Biochemist: The target is a ChsH2 C-terminal OB-fold domain-containing protein from Leptospiraceae: MNTSGELGRTIPAVKCKDCGTPHPKGIAACPACGSMNLEDYEARGTGAIYTYSVNTFVPMGKHKARAPYCMAVVETDDKMRITAIVEMPDANTAKIGDKVQFKAYEDKLTPIFERV

The starting nanobody, numbered sequentially like the target, is: QVQLQESGGGLVQAGGSLRLSCAASGHTSSIYAMGWFRQAPGKEREFVGAILLSFGITSYADSVKDRFTISRDNAKNTVYLEMNNLKPEDTAVYYCAALKNEYVYFDRPKAYAYWGQGTQVTVSS

Computed backbone of the complex, before any changes:
Amino acid sequence: MNTSGELGRTIPAVKCKDCGTPHPKGIAACPACGSMNLEDYEARGTGAIYTYSVNTFVPMGKHKARAPYCMAVVETDDKMRITAIVEMPDANTAKIGDKVQFKAYEDKLTPIFERV
Amino acid sequence: QVQLQESGGGLVQAGGSLRLSCAASGHTSSIYAMGWFRQAPGKEREFVGAILLSFGITSYADSVKDRFTISRDNAKNTVYLEMNNLKPEDTAVYYCAALKNEYVYFDRPKAYAYWGQGTQVTVSS
Repeated sequence: MNTSGELGRTIPAVKCKDCGTPHPKGIAACPACGSMNLEDYEARGTGAIYTYSVNTFVPMGKHKARAPYCMAVVETDDKMRITAIVEMPDANTAKIGDKVQFKAYEDKLTPIFERV
Repeated sequence: QVQLQESGGGLVQAGGSLRLSCAASGHTSSIYAMGWFRQAPGKEREFVGAILLSFGITSYADSVKDRFTISRDNAKNTVYLEMNNLKPEDTAVYYCAALKNEYVYFDRPKAYAYWGQGTQVTVSS
């Protein structure tokens, strides 16, 4: 079974034990309900573009061949919201609802998704 | 601390347009997003729209998404709400708010650390 870019990829996260909402790591309280009751969780790496912008500026030391690029808020299938770069052949074709999958963190900081 | 000042409110006839401004001052480097909310008499404060400042990503409430536009002038630390085709239902006090941390729930008022004093928009029929 080929797992590259599909259900075999997860995103390290936390999940609120009170409302069930997953979130990226690094928070002290659930932004959805205010609870501090968080547990480690592996979030789904599949989802869709929630909202986005197409930017012509490429940040220093990042994706050299991706100007213009799509910076998006992605909502994963298990409802985690995360801001990420979404790779696609032409960033100007990005639209809300485009299906995406998690690829990797670039430099351990920037989450990268790719449009499927 | 961050201070927010709205301006541009007023009285307008239905179908008209207004542009609101929100100027931010103080420790503005910590602001992740700027949001617009509104509150009509007797109602809860509701989300209108937001812009994530570092990336220019915008999002809008369904009730306004084809009529309202958010833009920014980073040199002036100012965001704008362009309101077109206004309806009496848009009558409210409009609040600008600043989201300090990298929380992507910009549609939730509890996420916002700083609020302006509000500006009244009245749409007459």

Structural biologist: All the structures and effects here come from computation, not from experiment.

Biochemist: What do Y103->R and D107->Y do in the nanobody's CDR3?

Structural biologist: The modelled interaction gets much weaker, and the mutant cannot be placed reliably. In the starting design, our template, Y103 rests on target P31 and D107 forms a salt bridge with target R81. Losing that charge pairing may hurt, but the mutations aren't separated.

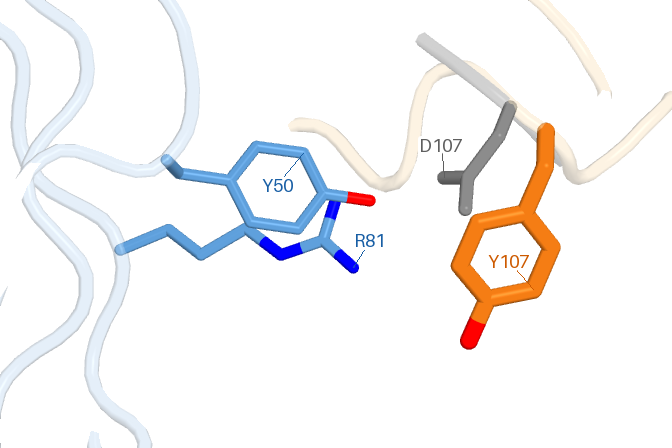
D107->Y overlaid on the template's pose near target Y50 and R81, with the old side chain gray, the new one orange and target residues blue. Throughout, dashed lines are the polar contacts of just the one model drawn; some don't hold up in repeat predictions, and the text doesn't count them.

Biochemist: How about I57->M in CDR2 with Y105->W in CDR3?

Structural biologist: They strengthen the modelled interaction, so this mutant becomes the template. M57 covers the same target strand residues as isoleucine: T51, Y52, S53, M71 and A72. W105 keeps tyrosine's contacts with target H23 and R81 and adds T21, P31 and A32. The larger ring plausibly helps by spanning strand and loop, though methionine may contribute too.

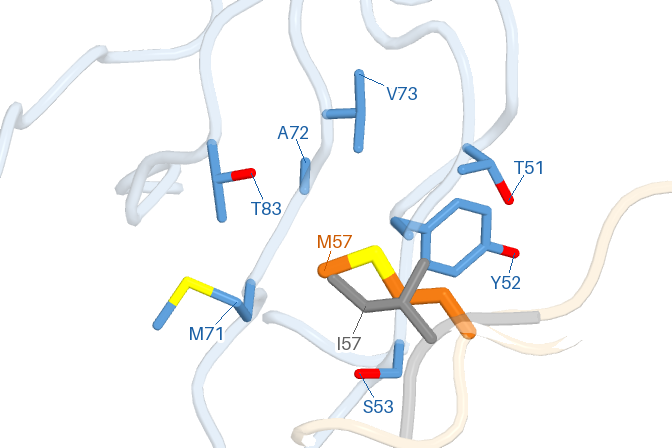
I57->M beside target T51, Y52, S53, M71 and A72.

Biochemist: And W105->F with K110->H, both in CDR3?

Structural biologist: The predicted interaction is weaker. F105 retains target T21, H23 and R81 but lets go of P31 and A32. H110 only grazes target A32, where lysine had no lasting contact. The smaller ring's shorter reach is a likely cost.

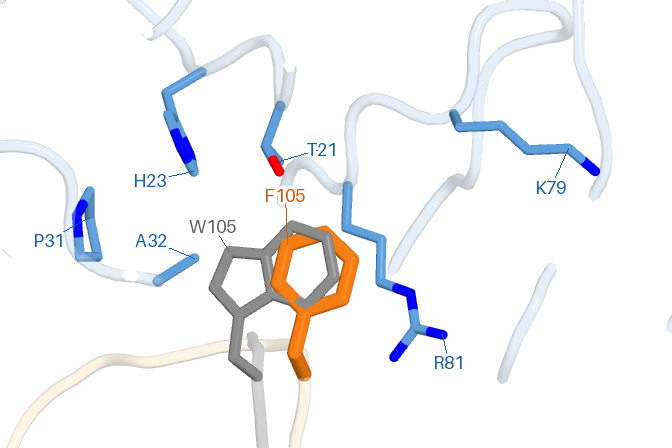
W105->F with target T21, H23, P31, A32 and R81.

Biochemist: What happens with M57->I, E102->L, V104->T and W105->F?

Structural biologist: The modelled interaction weakens sharply, leaving no trustworthy binding geometry. This undoes the methionine and tryptophan substitutions while altering CDR3's E102, which lies against target P31, and V104, which meets target V73 and R81. No one mutation can be blamed.

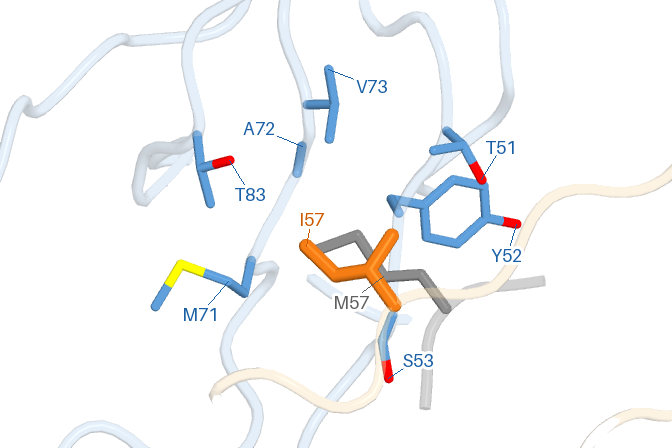
M57->I near target T51, Y52, S53 and M71.

Biochemist: What about just V104->T and W105->F?

Structural biologist: That pair gives a weaker modelled interaction. Threonine, close to valine in shape, preserves the contacts with target V73 and R81, including the backbone hydrogen bond to R81. F105 again loses target P31 and A32, which points toward the ring change without proving it.

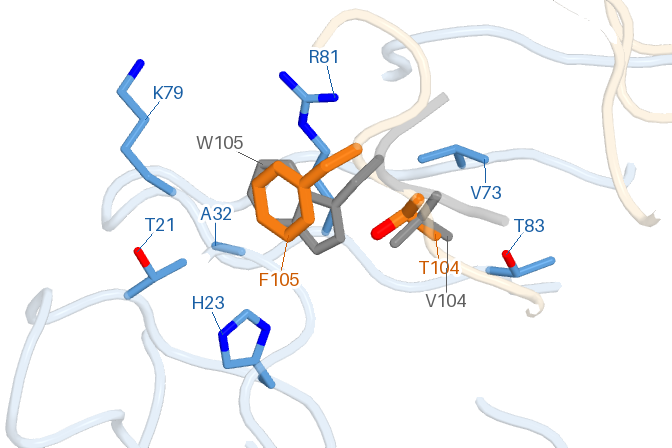
W105->F and V104->T near target T21, H23, V73 and R81.

Biochemist: And E102->Y alone?

Structural biologist: The predicted interaction becomes far weaker. Glutamate sits against target P31, whereas tyrosine finds no lasting partner, and binder F106 loses target T51 as well. The bulky ring may shift how CDR3 lies.

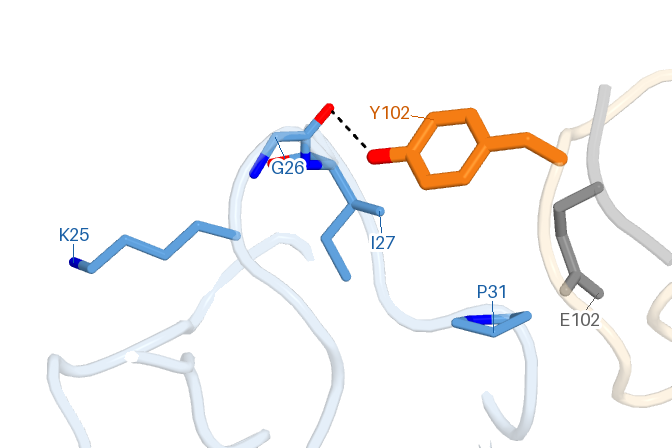
E102->Y with target K25, G26, I27 and P31.

Biochemist: What does A111->N do in CDR3?

Structural biologist: It greatly weakens the modelled interaction, and the nanobody's placement becomes uncertain. A111 has no stable contact with the target, so the contacts don't explain this.

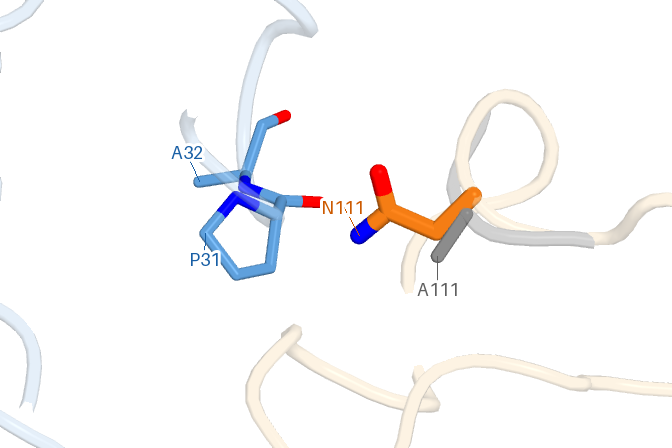
A111->N, superimposed on the template's pose, near target P31 and A32.

Biochemist: How do E102->Y and W105->F fare together?

Structural biologist: The interaction is predicted to be much weaker. Y102 leaves target P31 and only brushes I82 and T83. F105 keeps target T21 and R81 but loses H23, P31 and A32. Both positions thus release the target loop, although E102->Y is already very costly alone.

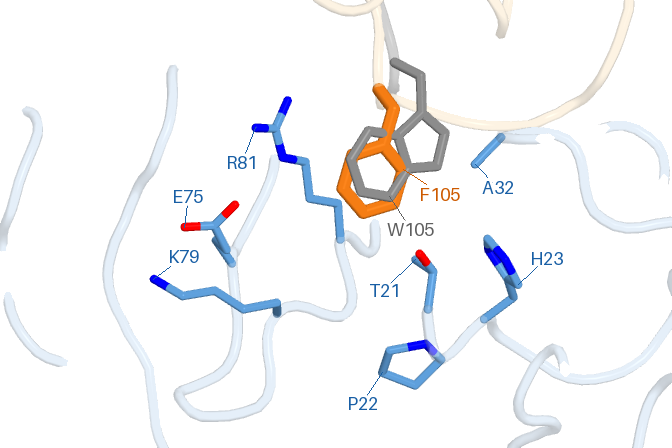
W105->F among target T21, H23, A32 and R81.

Biochemist: What about T58->S in CDR2 with D107->N?

Structural biologist: The modelled interaction is far weaker, with no dependable docking arrangement. In the template, T58 makes a backbone hydrogen bond to target T51, while D107 hydrogen-bonds to target Y50 and pairs with R81. Serine could keep a backbone bond, but neutral asparagine cannot form a salt bridge. I suspect the lost charge, as with D107->Y, though neither is isolated.

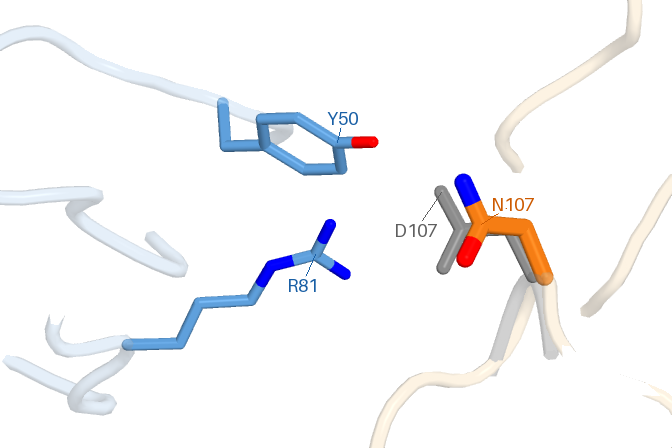
D107->N, overlaid on the template's pose, beside target Y50 and R81.

Biochemist: And L53->F in CDR2 with V104->T, K110->H and A111->N?

Structural biologist: The modelled interaction gets stronger, making this the new template. H110 and N111, replacing residues without lasting contacts, both hydrogen-bond to the backbone of target P31, and H110 also lies against C33. T104 adds target I82 to valine's contacts. Binder position 53 stays off the interface, and F106 loses target T51.

Proline's backbone carbonyl accepts hydrogen bonds, so these donors plausibly help secure the target loop. Yet A111->N alone is very unfavorable, and the other CDR3 mutations appear in earlier setbacks, so the benefit seems to depend on the combination.

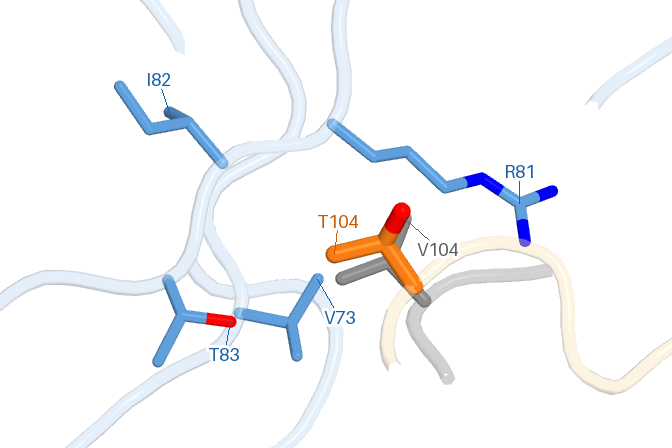
V104->T beside target V73, R81, I82 and T83.

Biochemist: What comes of F55->W, S59->G, W105->Y and R108->K?

Structural biologist: A much weaker modelled interaction, and no reliable placement. In the template's CDR2, F55 leans on target M71 and makes a backbone hydrogen bond to S53, while S59 skims Y50 and T51. In CDR3, W105 spans strand and loop, and R108 hydrogen-bonds to target A32's backbone despite lying near the similarly charged R81. Several footholds change at once, so the cause is unresolved.

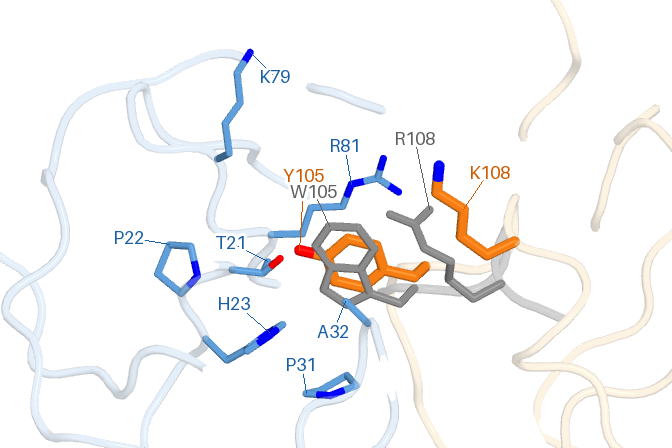
W105->Y and R108->K near target H23, P31, A32 and R81.

Biochemist: How about T58->V, S59->I, T104->E and N111->R?

Structural biologist: The predicted interaction weakens. V58 keeps the backbone bond to target T51, and I59 settles against that residue. E104 trades contact with target I82 for a hydrogen bond to T83. R111 still bonds to target P31's backbone, while the bond to A32's backbone passes from binder R108 to H110. Burying glutamate near hydrophobic target V73 could be costly, but the contacts give no clear explanation.

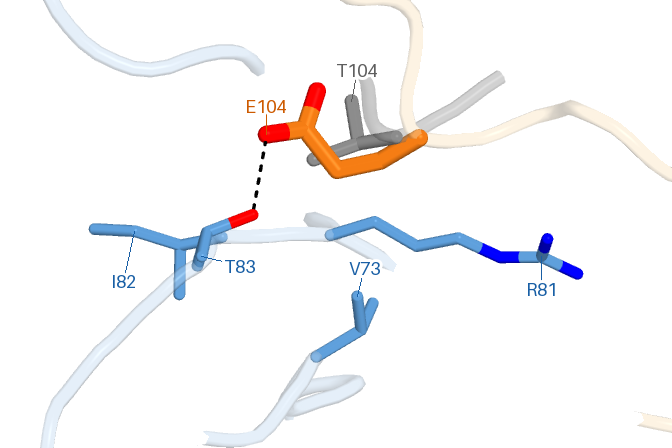
T104->E with target V73, R81, I82 and T83.

Biochemist: And L99->G, near the start of CDR3?

Structural biologist: This strengthens the modelled interaction and is carried forward in the template. Neither leucine nor glycine has a lasting target contact, but binder M57 picks up target V73 and firms up its contact with S53. The effect looks indirect: removing the side chain may let the binding loops settle differently.

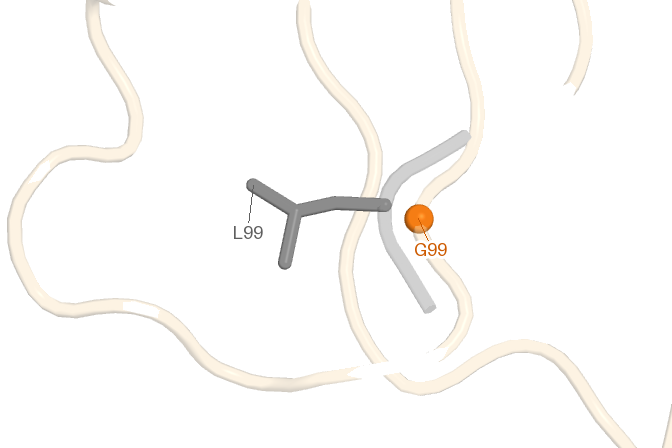
L99->G, with no target residue close enough to be drawn.

Biochemist: What does H110->W do?

Structural biologist: It makes the modelled interaction weaker. Tryptophan keeps the hydrogen bond to target P31's backbone and the contact with C33, and adds A32. However, binder Y103 loses target P31, so the larger ring may gain its contact at another residue's expense.

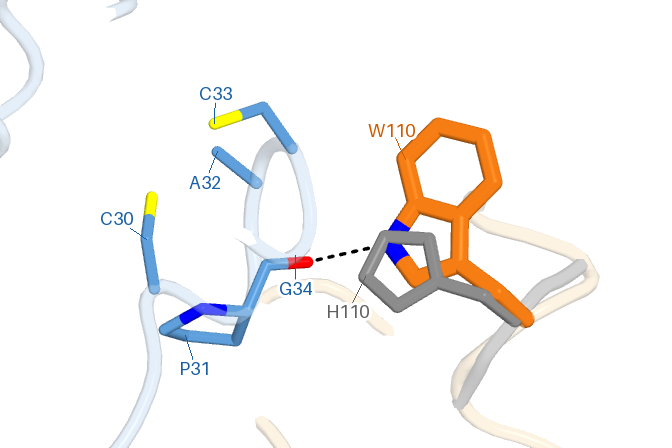
H110->W at target C30, P31, A32, C33 and G34.

Biochemist: And S59->G with F106->M?

Structural biologist: Together they weaken the predicted interaction. S59 now rests against target T51, which glycine hardly reaches. M106 still meets target Y50 but lacks phenylalanine's aromatic ring, and binder T104 loses target I82. Looser packing along these strands could be responsible, through either mutation.

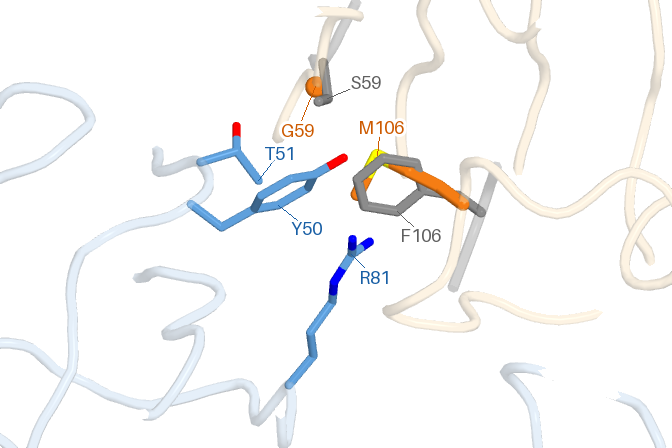
F106->M and S59->G near target Y50, T51 and R81.

Biochemist: Which design comes out best overall?

Structural biologist: The template carrying L53->F, I57->M, L99->G, V104->T, Y105->W, K110->H and A111->N. Its modelled interaction is far stronger than the starting design's, and its interface is predicted with confidence.

Its sequence is: QVQLQESGGGLVQAGGSLRLSCAASGHTSSIYAMGWFRQAPGKEREFVGAILFSFGMTSYADSVKDRFTISRDNAKNTVYLEMNNLKPEDTAVYYCAAGKNEYTWFDRPHNYAYWGQGTQVTVSS

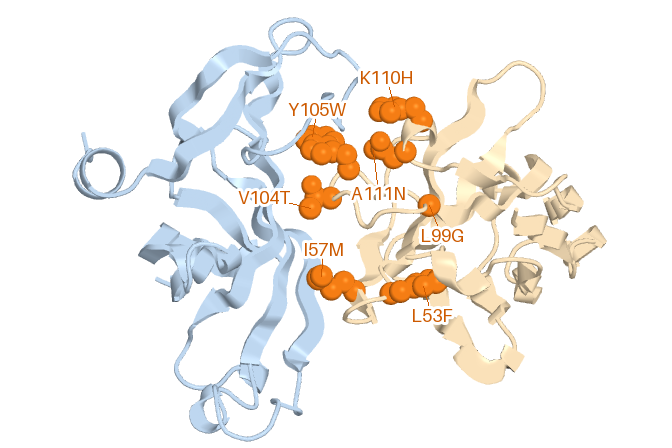
The final complex, with the target pale blue, the binder pale orange and side chains that differ from the start as orange spheres.

Biochemist: So what does this target want from a binder?

Structural biologist: The predictions favor a binder that grips both the target's strands and its P31 loop. In CDR2, that means backbone hydrogen bonds from F55 and T58 to target S53 and T51, with hydrophobic F55 and M57 against target M71 and a small side chain, S59, on T51.

In CDR3, they favor a large aromatic at 105 reaching from target H23 and R81 to P31 and A32, an acidic D107 opposite R81, and compact T104 by V73 and I82. Aromatic Y103 and F106 cover target P31 and Y50. Hydrogen-bond donors at 108, 110 and 111 engage the target loop's backbone, and glycine at 99 seems to help indirectly.

The predictions argue against tyrosine at 102, tryptophan at 110, and asparagine at 111 without its accompanying mutations. Shrinking W105 or removing D107's charge also looks unfavorable, though those changes appear only alongside others.